The target is ferrous iron transport protein A from Eubacteriales: MEHKKSLAFLPVGEKAKVLSVENSGDMKRRLQDLGVIKGTDISCILDSISGDIKVYLIRGAYIAIRKSDAELIFLK

The starting binder is a nanobody: QVKLQESGGGLVQPGESLTLSCAVSVRLNPAVRAGWYRQAPGKQREMVASIDIRGSANYLDSVKGRFTVSRDNTKNTVKLQMNSLKPEDTAIYYCNARQNFVMKTYEYWGQGTQVTVSS

Computed backbone of the complex, before any changes:
Amino acid sequence: MEHKKSLAFLPVGEKAKVLSVENSGDMKRRLQDLGVIKGTDISCILDSISGDIKVYLIRGAYIAIRKSDAELIFLK
Amino acid sequence: QVKLQESGGGLVQPGESLTLSCAVSVRLNPAVRAGWYRQAPGKQREMVASIDIRGSANYLDSVKGRFTVSRDNTKNTVKLQMNSLKPEDTAIYYCNARQNFVMKTYEYWGQGTQVTVSS
Repeated sequence: MEHKKSLAFLPVGEKAKVLSVENSGDMKRRLQDLGVIKGTDISCILDSISGDIKVYLIRGAYIAIRKSDAELIFLK
Repeated sequence: QVKLQESGGGLVQPGESLTLSCAVSVRLNPAVRAGWYRQAPGKQREMVASIDIRGSANYLDSVKGRFTVSRDNTKNTVKLQMNSLKPEDTAIYYCNARQNFVMKTYEYWGQGTQVTVSS
């Protein structure tokens, strides 16, 4: 099994490309609608003070993603 | 349930200054944009000043150089410093904040505070 790095642990100021989106149901559909698909560049902009949310730059938009959801978005 | 509460409005003379403050009861930290809009009687609501998550501010041309927007994510406040006030600045001023979550965009508005600059 390949070790996968998730979006939840992308440090503030870093950029990576999406490998896979393993969220399910409406979350997966919504992520895909926002352009979170294999090969998309994502930058981590901010880690919330409470540590449960990060804000990312995705295709020119700032998107807040809960850490639990970002843990299922894997990076190349 | 009120998420944003403005304060600092009032009646002033031309050339005077006011500081508007907005208390944000939701977490301001992940807000992608926060700022101030105004609406004068008979006119459409217009953006006055906004400040994004990186601290970059944008202003309505007619207030540029006179107004300064700021946000303090630790205190959950958004402020508008208004200098050199003119009668045309008379309006109700509304605080606004926007959070873009994956499943939903949340946009919050305050109830407004009246600013009146006598003519």

The site on the target has a helical part (D26, M27, R30, L31, L34), a largely hydrophobic set of strand residues (I45, L46, I53, V55, Y62 to I65) and a polar loop (S48, I49, S50, D52). Both chains are numbered sequentially, with no antibody numbering scheme.

The nanobody's CDR3 lies along the target's strand at A64 and reaches the helical part through V102 and M103. In CDR2, I53 and R54 sit around the target's Y62. CDR1 also touches that tyrosine through V32, while its R27 and N29 meet the target's loop.

All structures and changes in binding here are predicted; none is measured. A script chooses the mutations and applies them to the parent, the best design so far.

The first variant pairs N29G in CDR1 with N100G in CDR3 and is expected to be a weaker binder than the parent. N29 rests against the target's S48 and I49, whereas glycine only grazes the surface. G100 keeps the main-chain hydrogen bond with target A64 but has no side chain to bond to the backbone of target Y62. A new contact between binder N73 and target L46 apparently does not make up for these losses.

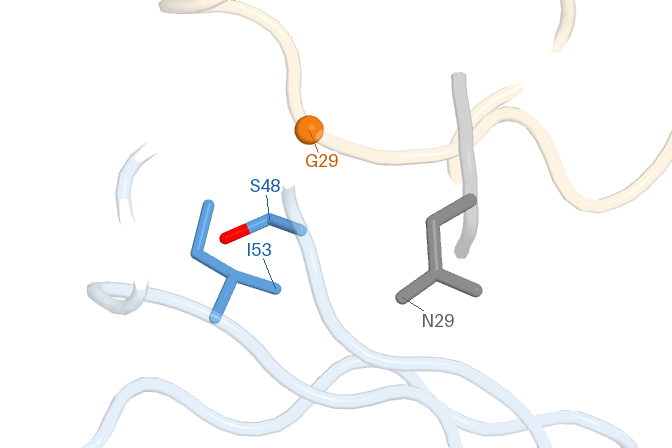
N29G near target S48 and I53, with the old binder laid onto the new pose, the old side chain gray, the new one orange and target residues blue. Only one of the repeated predictions is pictured each time, with dashes for its possible hydrogen bonds; a bond that most other predictions lack is treated as absent in the text.

V102L with M103I, both in CDR3, is expected to give a much weaker binder. In the parent, V102 nestles among the target's M27, R30, L31, L34 and I65, and M103 lies over target D26, M27 and R30. The variant cannot be placed reliably on the target. Both mutations preserve hydrophobicity, which suggests that shape matters here too.

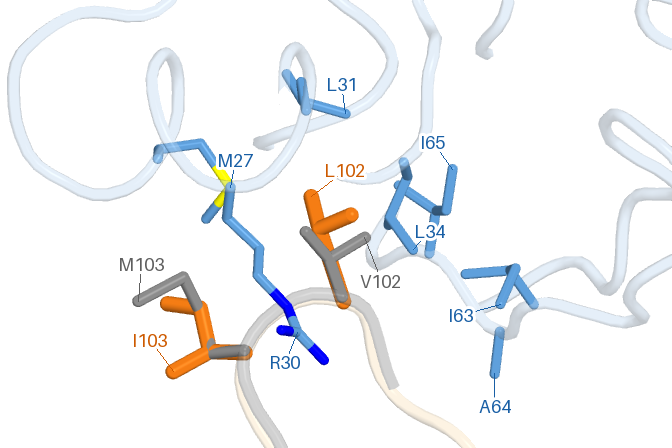
V102L and M103I with target M27, R30, L31, L34 and I65.

Combining N100M and M103Y also yields what should be a far weaker binder. Methionine lacks the amide that N100 offers to the backbone of target Y62, and tyrosine puts a rigid ring where flexible M103 meets the helical part. With no dependable model of the complex, either could be responsible.

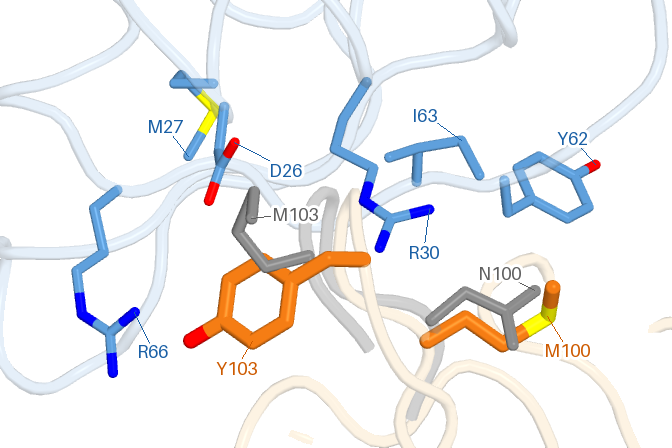
N100M and M103Y with target D26, M27, R30, Y62 and I63.

With I53L in CDR2 and F101N in CDR3, the nanobody is expected to be a much weaker binder. Its I53 normally fits against the target's L46, V55 and Y62, while its F101 covers the target's I53 and A64. How the variant would dock is uncertain, but reshaping one hydrophobic contact and making another polar plausibly loosens its hold on the strands.

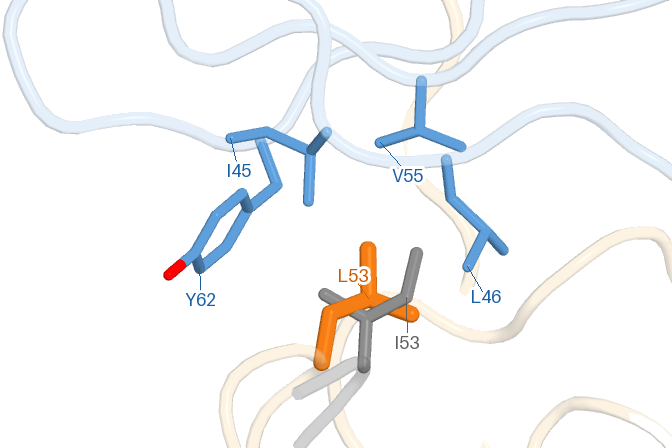
Binder mutation I53L with target I45, L46, V55 and Y62.

The variant carrying V32Y and M103Y is predicted to be a far weaker binder. Y103 still reaches the same helical residues as methionine, but Y32 in CDR1 loses valine's contact with target Y62 and finds no lasting replacement. Binder N29 leaves target S48, N100 loses its hydrogen bond to the backbone of target Y62, and V102 loses its backbone bond to target R30. The added bulk seems to disturb the fit well beyond the mutated positions.

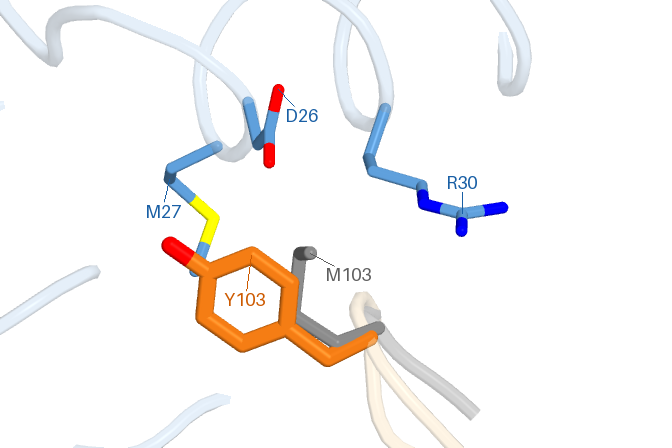
M103Y with target D26, M27 and R30.

P30V in CDR1 and R54L in CDR2 together are expected to make a stronger binder. Proline only brushes the target's V55, whereas valine settles against both V55 and S48. L54 gives up arginine's contact with target I45 and its hydrogen bond to target Y62, and leans on that tyrosine instead. Better nonpolar coverage of the strands is a reasonable explanation, though this variant cannot divide the credit. Both mutations are carried forward in the new parent.

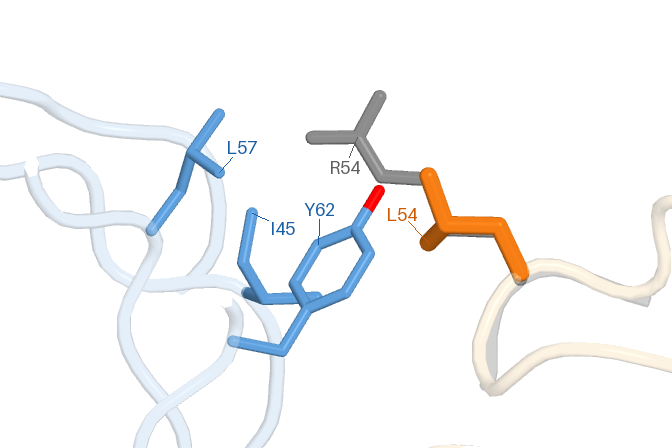
R54L with target I45, L57 and Y62.

On this parent, I53N with M103F is expected to produce a much weaker binder. Asparagine brings a polar amide to the spot where the binder's isoleucine meets target L46, V55 and Y62, and phenylalanine is less adaptable than methionine against the helical part. These are only possible causes, since no trustworthy binding arrangement emerges.

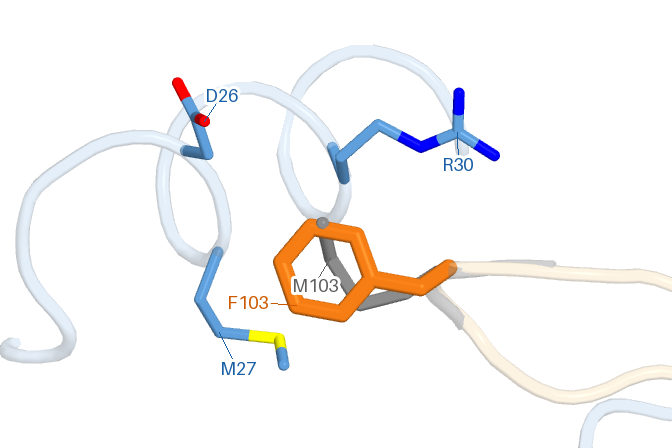
M103F with target D26, M27 and R30.

N29F alone is predicted to make a weaker binder. The parent's N29 now touches target I49, and the ring lies against target S48 instead. Binder V30 and F101 gain contacts with target I53 and R66, respectively. However, binder R27 loses its salt bridge to target D52 and its contact with target I53, and V102 loses its main-chain bond with target A64. The extra packing appears to be a poor trade for those interactions.

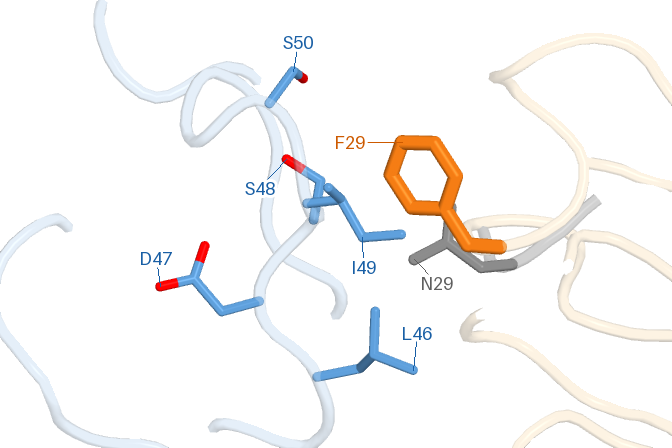
N29F beside target residues L46 to S50.

The single mutation N100L is expected to give a far weaker binder. Leucine keeps the main-chain bond with target A64 and packs against target I63, but it cannot hydrogen-bond to the backbone of target Y62. Because the two side chains are similar in size, the result points to the amide: a backbone polar group covered by a binder generally needs a partner.

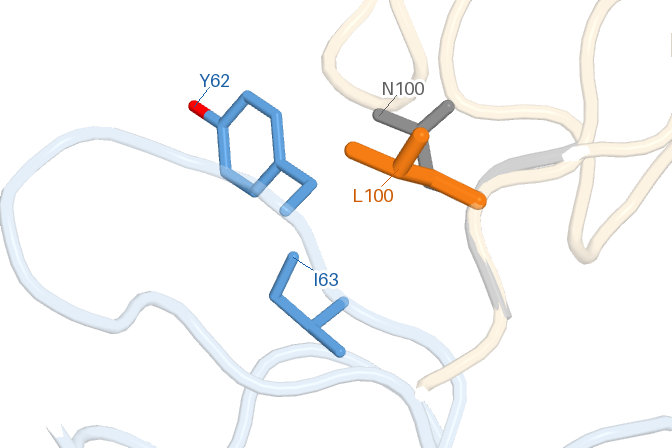
N100L with target Y62 and I63.

For N29L with M103R, the expectation is a much weaker binder. L29 exchanges the contact with target I49 for target L46 and S48. R103 still lies against target M27 but no longer against D26 or R30, and the backbone hydrogen bond to target R30 passes from binder V102 to R103. A positive charge near that target arginine may be unwelcome, although neither mutation is tested alone.

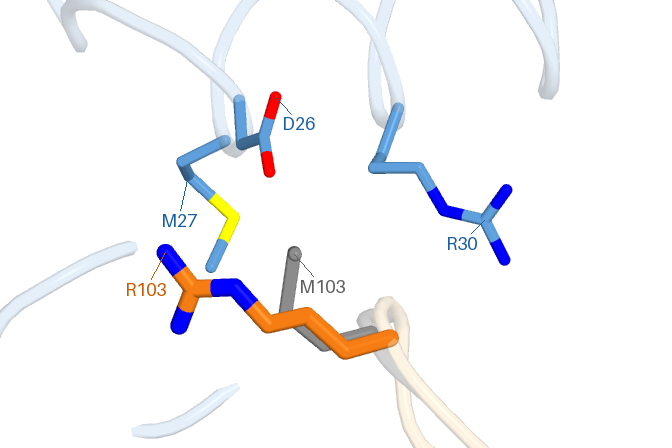
M103R with target D26, M27 and R30.

V32P plus F101I should make a far weaker binder. The parent uses V32 against target Y62, and F101 against target I53 and A64. Proline could distort CDR1, and branched isoleucine may not cover what a flat ring does, but the modelled complex is too uncertain to show either effect.

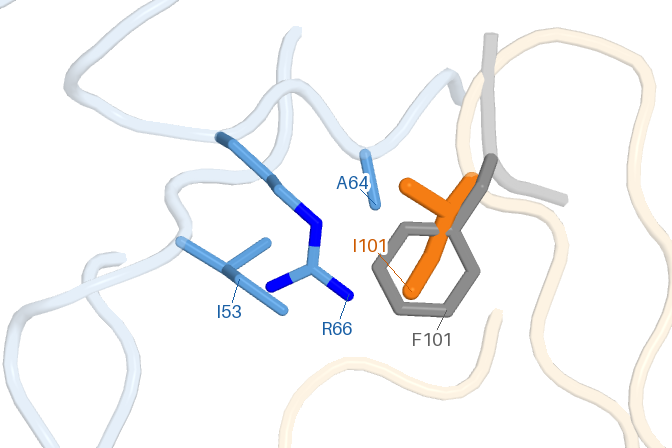
F101I with target I53, A64 and R66.

V102W, on its own, is expected to leave the nanobody a much weaker binder. Valine occupies a hollow between the target's helical residues and I65 while its backbone bonds to target R30 and A64. With tryptophan, no convincing docked structure is found. The likely reading is that the hollow cannot take so large a ring.

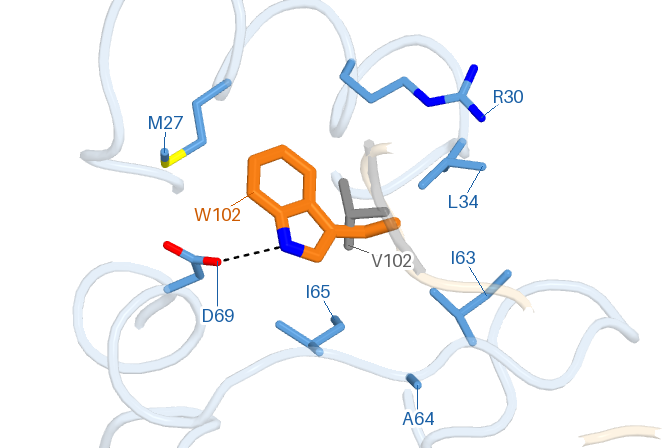
V102W with target M27, R30, L34, A64 and I65.

Mutating two neighbours, F101Y and V102D, gives a variant predicted to be a far weaker binder. Its position on the target is unresolved. Aspartate would bury a charge in valine's hydrophobic hollow, which is usually costly, and tyrosine adds a hydroxyl to the ring that covers target I53 and A64. Their separate effects are unknown.

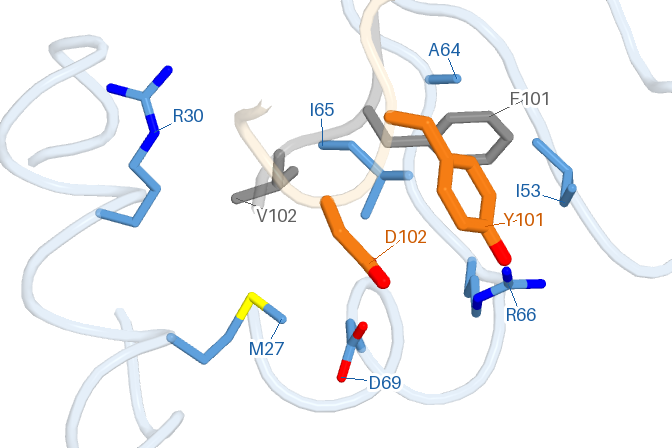
F101Y and V102D, laid onto the earlier design's pose, with target M27, R30, I53, A64 and I65.

N100T with V102E is likewise expected to be a much weaker binder. Threonine may be too short to reach the backbone of target Y62 as asparagine does, and glutamate would face the same burial problem as aspartate, even with target R30 nearby. Again there is no reliable structure against which to check these ideas.

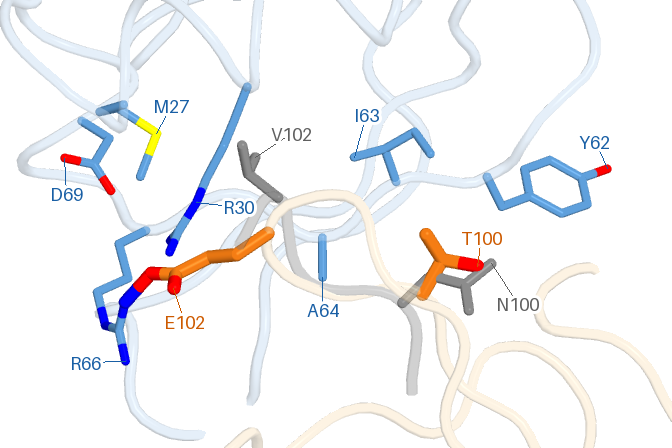
N100T and V102E with target M27, R30, Y62 and A64.

N29Q together with V30P, which restores the original proline, is expected to make a weaker binder. Q29 keeps the contact with target I49 and adds target L46. P30, however, loses valine's packing against target S48 and V55, merely skimming the latter, and binder R27 comes away from target I53. This fits a useful role for V30, though glutamine may contribute to the decline.

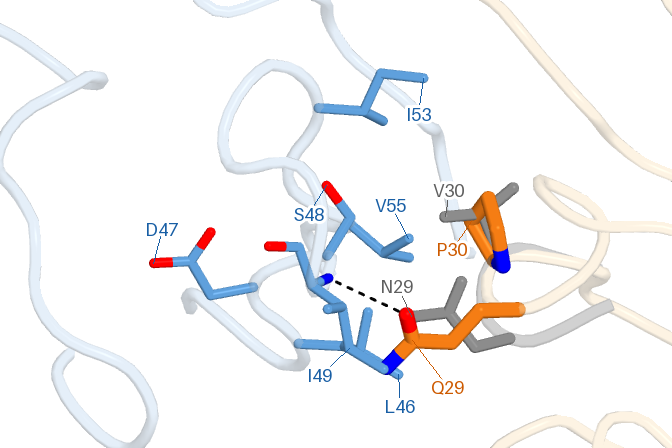
N29Q and V30P with target L46, S48, I49, I53 and V55.

V30A by itself is predicted to give a much weaker binder. Where valine sits firmly on the target's S48 and V55, alanine makes only glancing contact with target I53, V55 and A64. Binder N29 also loses target I49, although F101 gains target R66. This variant isolates position 30 and suggests that valine fills a space alanine cannot.

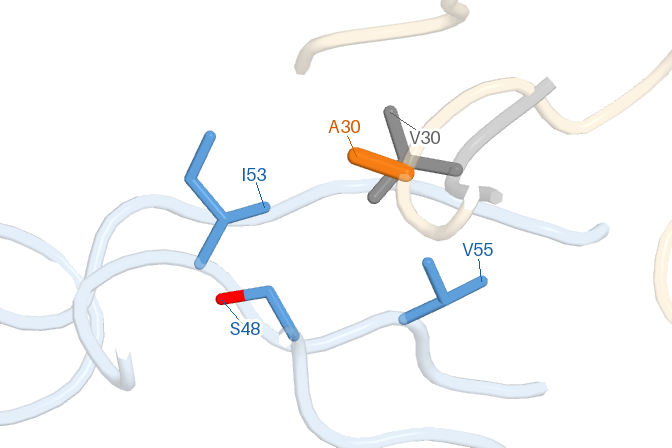
V30A with target S48, I53 and V55.

With L54M and F101L, a weaker binder is expected. M54 still lies against target Y62, and L101 still covers target I53 and A64. The one contact lost is between binder R27 and target I53, so the contacts explain little of this result. The parent remains the design with P30V and R54L.

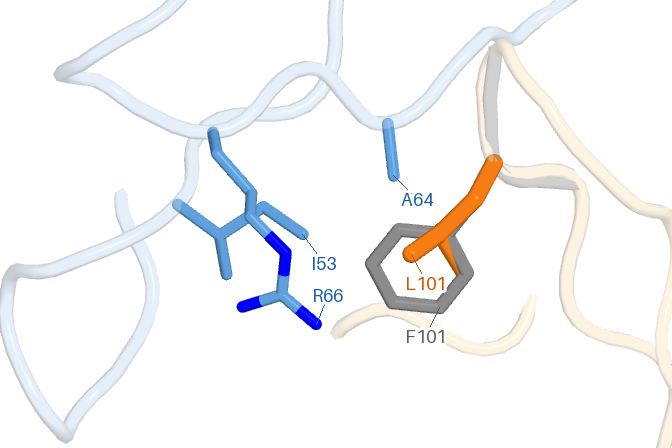
F101L with target I53, A64 and R66.

N29D is expected to make a stronger binder, and it is carried forward. Aspartate keeps asparagine's contact with target I49, adds target S48 and forms a hydrogen bond to the I49 backbone. Binder R27 gains a hydrogen bond to target S48 and moves away from target I53 and the like-charged R66, while binder V30 shifts from target S48 to I53. A carboxylate is a good acceptor for a backbone NH, so aspartate probably secures the loop without adding bulk.

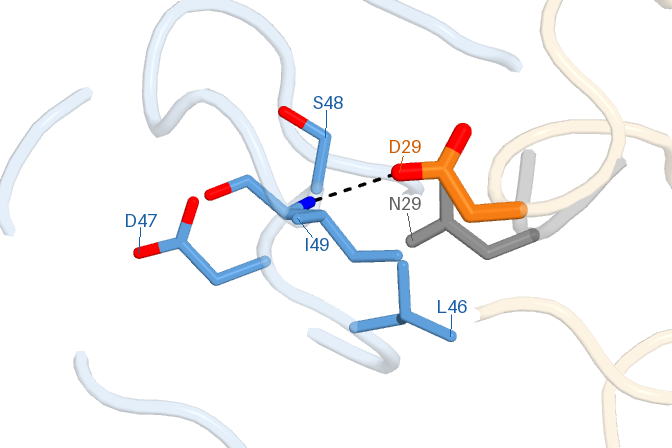
N29D with target L46, D47, S48 and I49.

The best design overall carries N29D, P30V and R54L and is expected to be a much stronger binder than the start, with a confidently modelled interface: QVKLQESGGGLVQPGESLTLSCAVSVRLDVAVRAGWYRQAPGKQREMVASIDILGSANYLDSVKGRFTVSRDNTKNTVKLQMNSLKPEDTAIYYCNARQNFVMKTYEYWGQGTQVTVSS

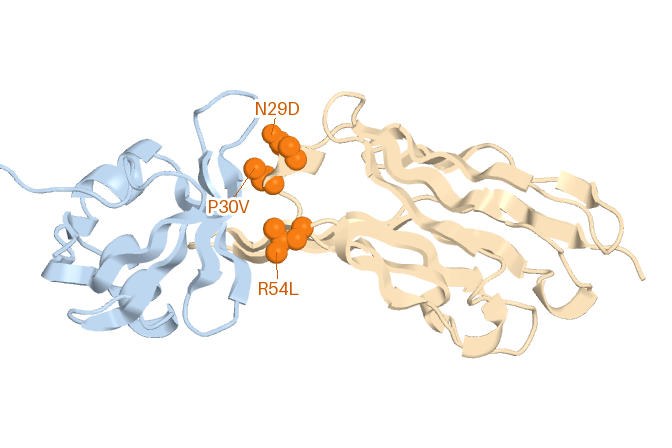
The whole final complex, with the target pale blue, the binder pale orange and the side chains changed by N29D, P30V and R54L as orange spheres.

Against this target, the predictions favor a CDR3 that pairs its backbone with target A64 and keeps its starting side chains. That means an amide at N100 for the backbone of target Y62, a small hydrophobic V102 in the hollow and, on the evidence of paired mutations only, aromatic F101 and flexible M103.

Over the target's strands they favor aliphatic side chains at binder V30, V32, I53 and L54, with the most direct evidence for V30. At the target's loop they favor a short hydrogen-bond acceptor, binder D29, alongside R27, which is never mutated and forms the salt bridge to target D52. They argue against bulk or charge at binder position 102, losing the amide at 100, a large hydrophobic residue at 29, and alanine or proline at 30.